The target is a DUF1488 family protein from Comamonas, or possibly one domain of it: MDQMDAGATYAMSPRRVVFEYQANNEARSAAISGDALERLTGAKDLAGAQQSLEAYRAHWQEIHGLAATKHDQGQEPVVIRVGDIPAS

The starting binder is a nanobody (VHH) of 117 residues: EVQLVESGGGLVQPGGSLRLSCVGSGRTFNNRFIGWYRQAPGQEPEFLARINVFEVAEYADSVKGRFTISRDLAKSTVYLQMDYLKPEDTAVYYCNAYSSLLKRSAWGQGTQVTVSS

This is the structural model for those sequences.
Amino acid sequence: MDQMDAGATYAMSPRRVVFEYQANNEARSAAISGDALERLTGAKDLAGAQQSLEAYRAHWQEIHGLAATKHDQGQEPVVIRVGDIPAS
Amino acid sequence: EVQLVESGGGLVQPGGSLRLSCVGSGRTFNNRFIGWYRQAPGQEPEFLARINVFEVAEYADSVKGRFTISRDLAKSTVYLQMDYLKPEDTAVYYCNAYSSLLKRSAWGQGTQVTVSS
């Protein structure tokens, strides 16, 4: 059963949150870019690791769902980019 | 069940270099943080370095500038290049595959590194 990755990490160059998610009884690694995270959450200008990780934790279920969908489309490792965020 | 096999340990003189290898399971290994740890007799295990699937590496301060972790996903292998070795680096070196989501580790059997004249 999937869950929020409390051990998710922040990386620079490019800005992103790296996390694990579970699908098909398999733990997988993925990332969400900083600009995708801003679009997903409505946040403007997520500054640094703390705010980015908090945004991930607040929206982890949707982020993990996007990762699973991209994996099923053949991407590995998955990177969620701004174009992957549904229009709001 | 992830299986890991370390290799590349041995005897080396101070100032020398060794490259350790950790070979593991295919897709499961390639989806994990892979880390290197060492343990000298009578001491707690010491974290050295780890690398994720995106090749982002982190290092303990004690080895920054001397050790380099790298990853070849096609070969399901993670390397630890150790340069400028000192007698204090003598230990058994273990690789570890960790899933932060599942909170589970797999460990290799260890490979002995001995640095002495």

The site consists mostly of target strands, including V18 to Q22 and E26 to A31, along with loop residues near the N terminus and at P77. Binder CDR1 lies beside target R28 and S29, CDR2 covers a nonpolar patch around target V18, and CDR3 runs along target D5 and E20. Numbering is sequential along each chain and follows no antibody scheme. All structures and binding effects described here are computed, not measured. Each trial mutates the best binder so far, called the incumbent, and is compared with it.

Trial 1, L102N, is predicted to be harmless but no improvement, so the starting design remains the incumbent. L102 in CDR3 rests against target A27, whereas asparagine only grazes target Q22 and A27. Binder L101 and T28 pick up contacts with target A27 and E26, respectively, which may offset the loss.

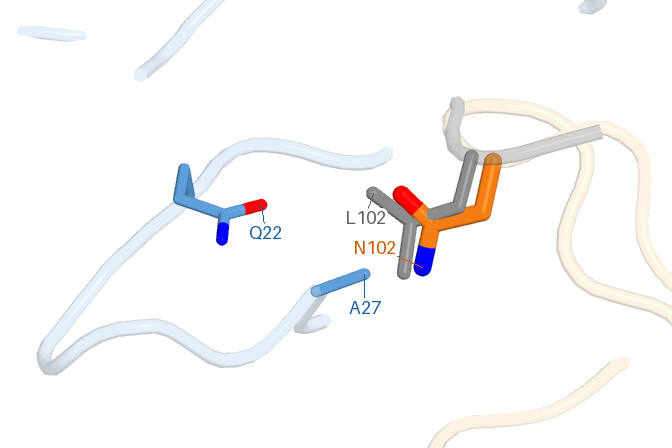
L102N near target Q22 and A27, with the old side chain gray, the new one orange and target residues blue. These views use one predicted model apiece and draw its polar contacts as dashes; only those that persist from model to model count as bonds in the text.

In trial 2, S100T outperforms the start by a wide margin in silico and becomes the incumbent. S100 in CDR3 hydrogen bonds to target D5 and, through its backbone, to target E20. Threonine preserves both bonds and adds packing against target G7. Its extra methyl group probably fills space left open by the glycine, without sacrificing the hydroxyl.

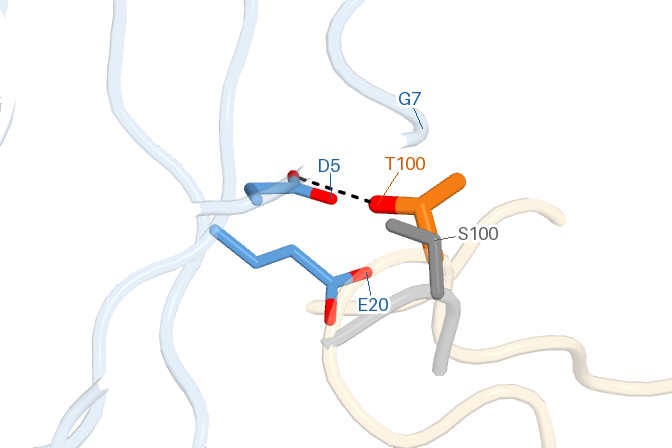
S100T with target D5, G7 and E20.

Trial 3, L102R, ties with the incumbent by the score and is set aside. Arginine retains leucine's contact with target A27 and adds a hydrogen bond to the backbone of target N25. An extra bond need not bring a net gain, perhaps because ordering a flexible side chain has a cost.

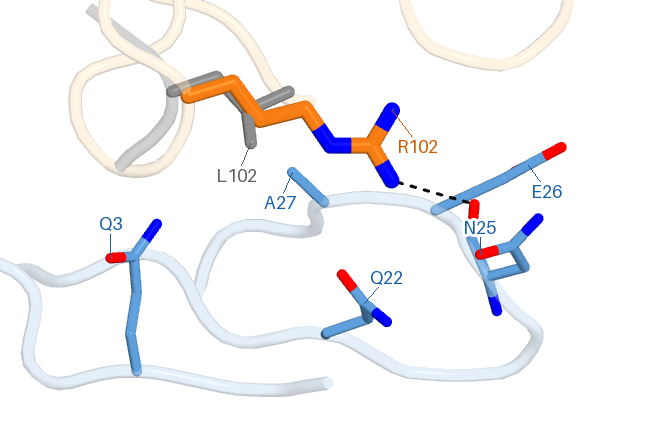
L102R with target Q22, N25 and A27.

The calculation strongly disfavors L101S in trial 4. L101 in CDR3 forms backbone hydrogen bonds with target Q3 and E20 and nestles among Q3, D5, E20, Y21 and Q22. With serine, no reliable complex emerges. Although these neighbors are polar, their carbon atoms offer a packing surface that serine is probably too small to cover.

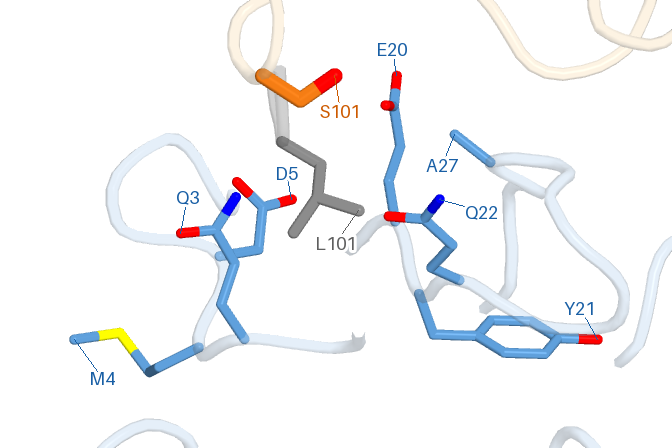
L101S laid onto the earlier design's pose, with target Q3, D5, E20, Y21 and Q22.

Trial 5, R27H, makes no appreciable difference in silico and is not kept. R27 in CDR1 forms salt bridges with target E26 and E76 but lies near the like charge of target R28. Histidine instead packs against E26 and hydrogen bonds to it. Lost attraction and relieved repulsion may roughly cancel.

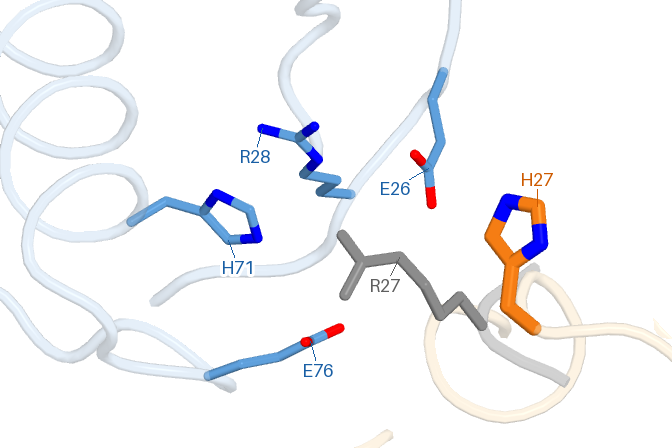
R27H with target E26, R28 and E76.

Trial 6, N31F/S99L/L102S, gives a far poorer predicted binder. In the incumbent, N31 touches target R28 and hydrogen bonds with target S29, S99 bonds to target E20, and L102 contacts target A27. The variant has no dependable placement. Exchanging polar residues for larger hydrophobic ones is a plausible cause, but the three effects cannot be separated.

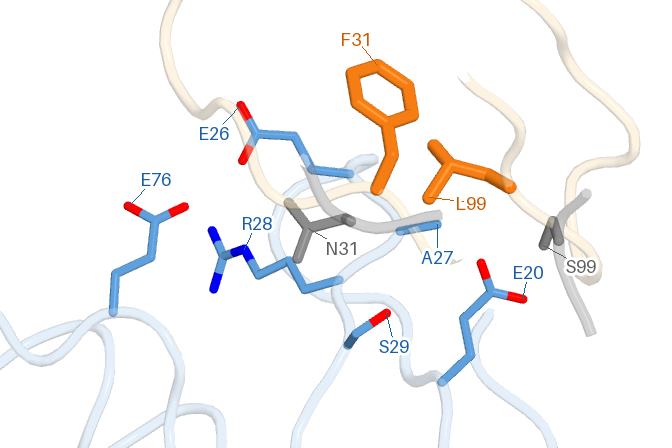
N31F and S99L with target E20, R28 and S29.

L101N, in trial 7, is much inferior by the score. Leucine's packing between target Q3 and Y21 gives way to an uncertain binding mode. Asparagine is close to leucine in shape, which suggests that this position needs nonpolar character as well as volume.

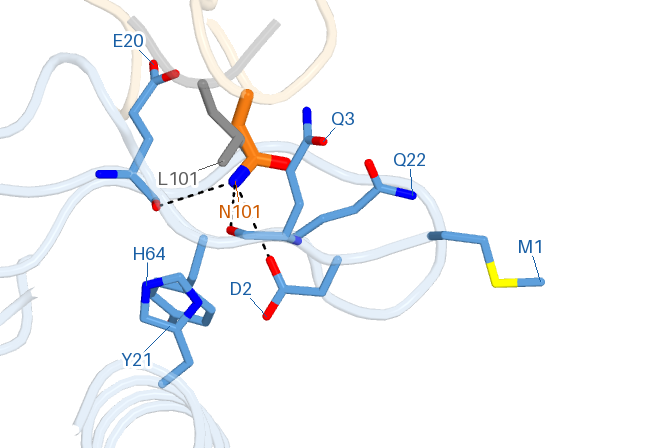
L101N with target Q3, E20, Y21 and Q22.

Trial 8, N31I/S99D/T100H, is predicted to be very harmful, and the binder cannot be placed with confidence. The mutations remove the amide beside target S29 and the hydroxyls facing target E20 and D5. Aspartate could also repel E20, and histidine could crowd target G7, but none is tested alone.

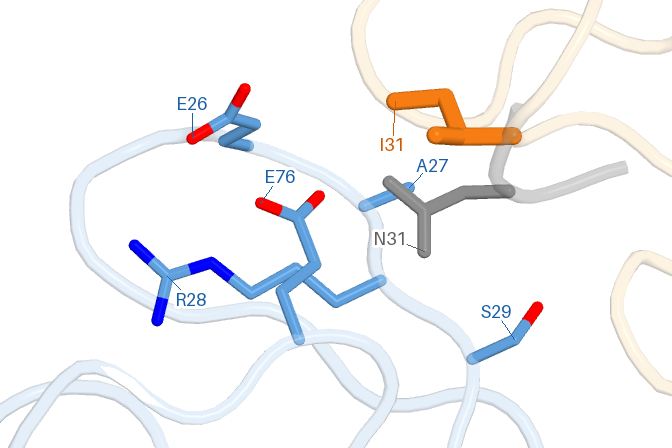
N31I with target R28 and S29.

In trial 9, F54L underperforms badly in silico. F54 in CDR2 spreads across target V18, A30, A31, P77 and V79, while the leucine variant finds no convincing orientation. Hydrophobicity alone appears insufficient, since a smaller, branched side chain may not span the patch as the flat ring does.

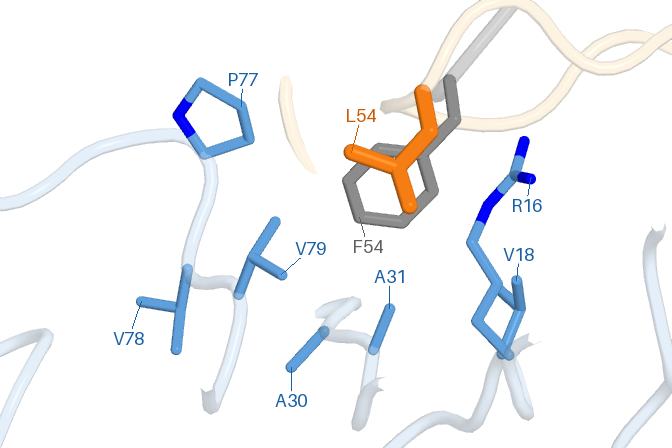
F54L with target V18, A30, A31, P77 and V79.

Trial 10, R32F/V53I/T100S, is heavily disfavored by the calculation. R32 in CDR1 hydrogen bonds to the backbone of target A27, V53 in CDR2 touches target S29 and P77, and T100 covers target G7. The variant's contacts are too uncertain to read. Reversing the gain of trial 2 probably contributes, while the roles of the other mutations remain unresolved.

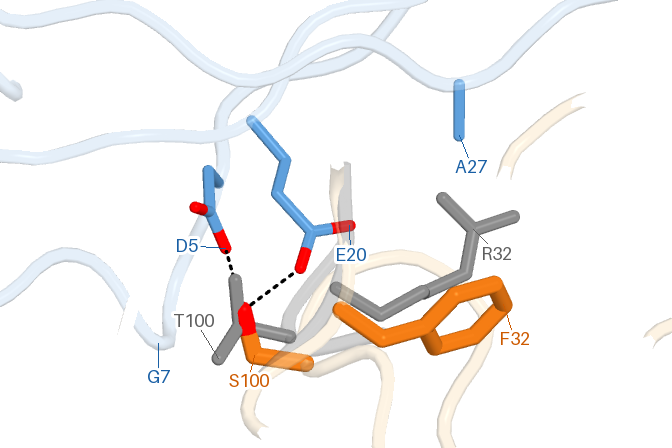
T100S and R32F with target D5, G7, E20 and A27.

Trial 11, N31D, yields a much better predicted binder and replaces the incumbent. Aspartate in CDR1 keeps asparagine's hydrogen bonds with target S29, now packs against that residue too, and forms a salt bridge with target R28. Nearby, binder T28 gains contacts with target E26 and R28, and binder R32 pairs with target E20. The likely advantage is a complementary charge added with almost no change of shape.

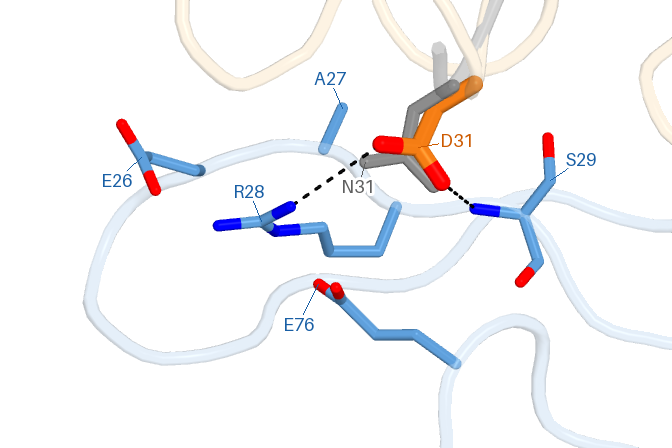
N31D with target R28 and S29.

A57T, in trial 12, is predicted to be neutral and is not adopted. Neither side chain at this CDR2 position makes a lasting contact with the target. Some packing elsewhere, against target S29 and Q22, disappears without evident cost.

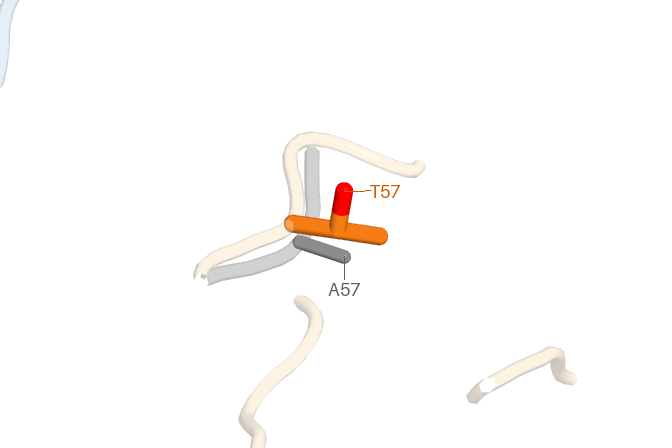
A57T, with no target residue close enough to be drawn.

Trial 13, L101H, falls far below the incumbent by the score. Leucine's contacts now extend from target Q3 to A27, but histidine leaves the complex poorly defined. Like serine and asparagine, the polar ring seems unable to reproduce leucine's nonpolar fit.

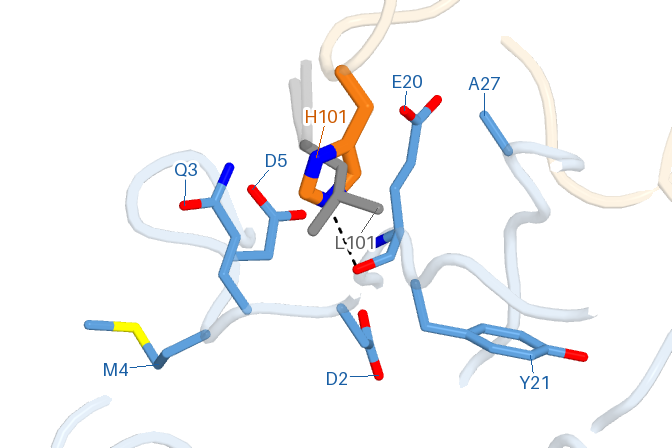
L101H with target Q3, D5, E20, Y21 and A27.

In trial 14, S99V is predicted to do great harm, and no trustworthy arrangement is found. S99 in CDR3 hydrogen bonds to target E20. Valine cannot supply that bond and would put a branched hydrocarbon beside the carboxylate, so a small polar side chain appears important here.

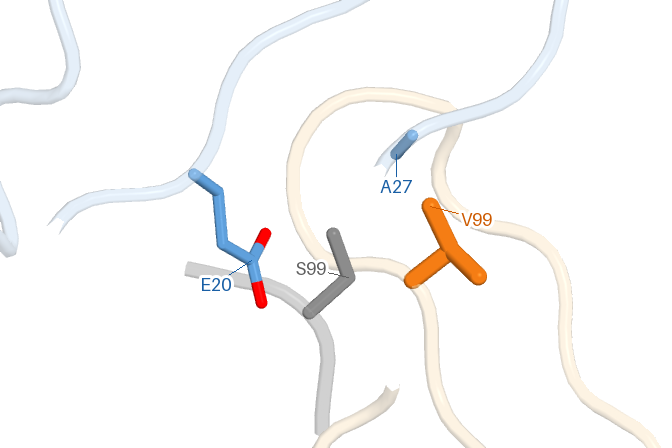
S99V with target E20 and A27.

Trial 15, V53A/V56I/L102R, is plainly favored by the calculation and becomes the incumbent. Alanine retreats from target P77 and only brushes S29, where V53 packs against both. Isoleucine settles onto target A11, which V56 scarcely reaches. Arginine trades contact with target A27 for a hydrogen bond to Q22. Elsewhere, binder R27 gains contact with target R28, and binder D31 loses its backbone bond to target S29. The tie in trial 3 hints that the CDR2 pair matters, but the background has changed and the gain can be assigned only to the combination.

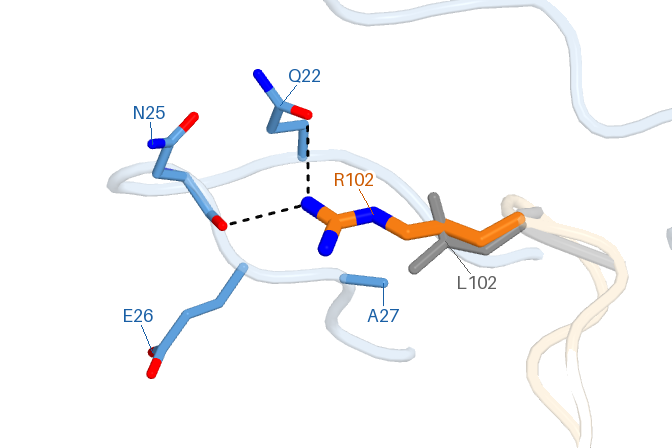
L102R with target Q22 and A27.

Trial 16, T28Q/F54L/Y98L, is a far poorer predicted binder. Glutamine in CDR1 keeps threonine's contact with target E26 and exchanges packing on R28 for a hydrogen bond to the A27 backbone. Position 98 only skims target E20, before and after. L54 still touches target V18, A31 and P77 but misses A30 and V79. This reduced coverage agrees with trial 9, although the other mutations may contribute.

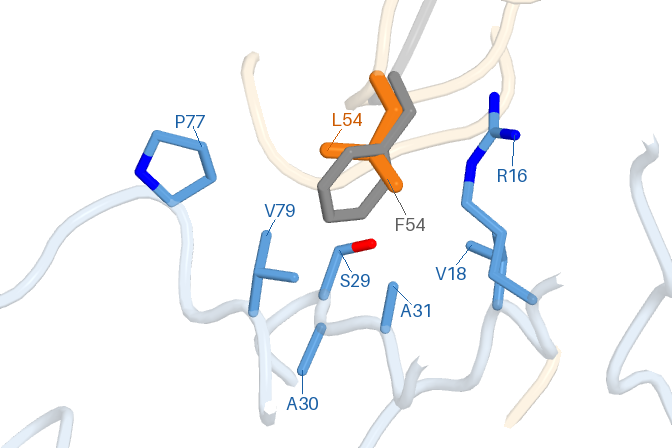
F54L with target V18, A30, A31, P77 and V79.

In trial 17, R32F/L101K/R102N greatly underperforms in silico, with no credible docking. Phenylalanine cannot maintain the salt bridge from R32 to target E20, lysine puts a charge in leucine's niche, and asparagine replaces the arginine bonded to target Q22. Earlier results make position 101 a suspect, without isolating it here.

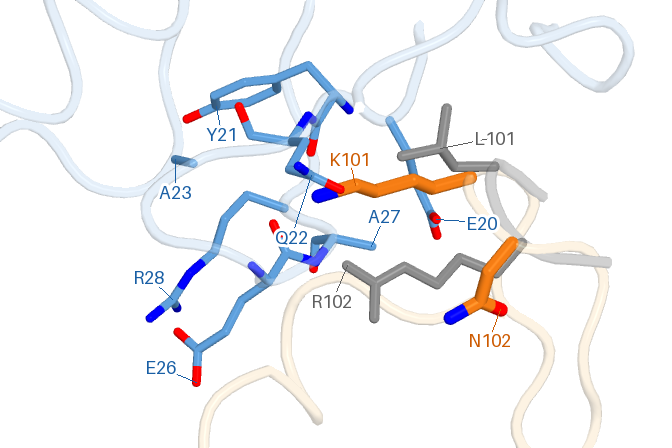
L101K and R102N laid onto the earlier design's pose, with target E20, Y21, Q22 and A27.

Trial 18, R27K, is predicted to be harmless, and the incumbent stands. Lysine preserves the packing and salt bridge with target E26 while losing both the contact with target R28 and the proximity to its charge. As with histidine, continued engagement of E26 may be enough.

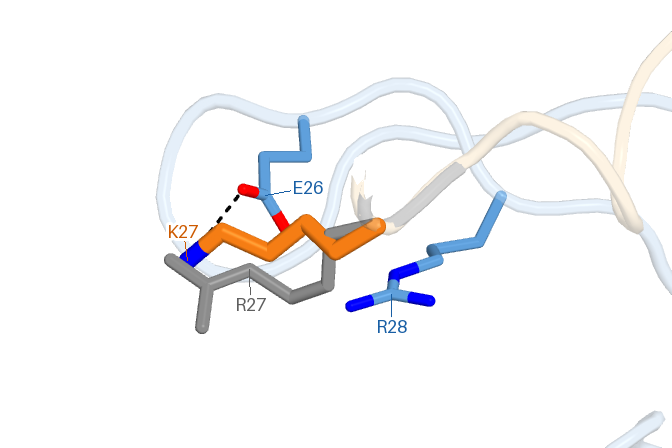
R27K with target E26 and R28.

Trial 19, F33D, is sharply disfavored by the calculation. F33 in CDR1 leans on target T9, whereas the aspartate variant has no well-defined position. So modest a contact hardly explains the size of the loss. The ring may also support the binder's loops, or the new charge may repel target E20.

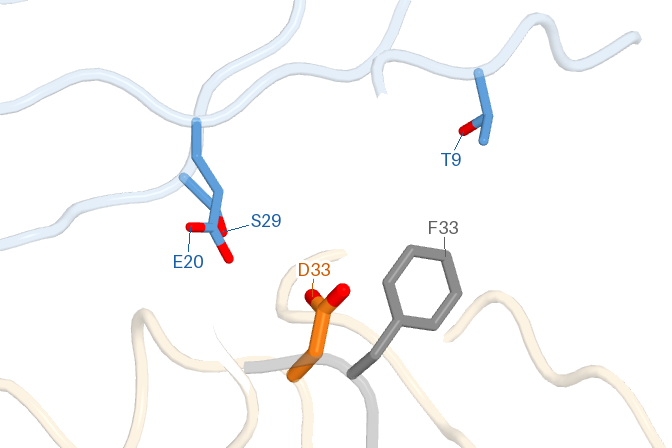
F33D with target T9, E20 and S29.

The best design comes from trial 15 and carries N31D/V53A/V56I/S100T/L102R. It is a far better predicted binder than the start, with a confidently modelled interface.

Its sequence is: EVQLVESGGGLVQPGGSLRLSCVGSGRTFNDRFIGWYRQAPGQEPEFLARINAFEIAEYADSVKGRFTISRDLAKSTVYLQMDYLKPEDTAVYYCNAYSTLRKRSAWGQGTQVTVSS

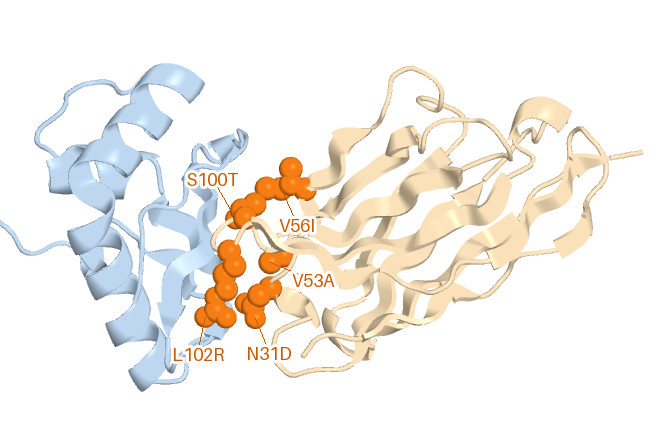
The final complex, with the target pale blue, the binder pale orange and side chains that differ from the start as orange spheres.

For this target, the predictions favor close nonpolar packing alongside well-matched polar groups. The binder's main anchors appear to be phenylalanine at 54, over target V18, A30, A31, P77 and V79, and leucine at 101, between target Q3 and Y21. Phenylalanine at 33 is also worth keeping. In CDR3, small hydroxyl side chains suit the target's acids, with serine at 99 facing E20 and threonine at 100 bonding to D5 while covering G7. In CDR1, aspartate at 31 complements target R28. Arginine at 32 pairs with target E20, though it is never mutated alone.

Binder positions 27, 57 and 102 tolerate the single substitutions tried, and A53, I56 and R102 are supported as a set. The calculations argue against polar replacements at 101, shrinking the ring at 54 to leucine, replacing the hydroxyl at 99 with a hydrophobic group, and introducing an acid at 33.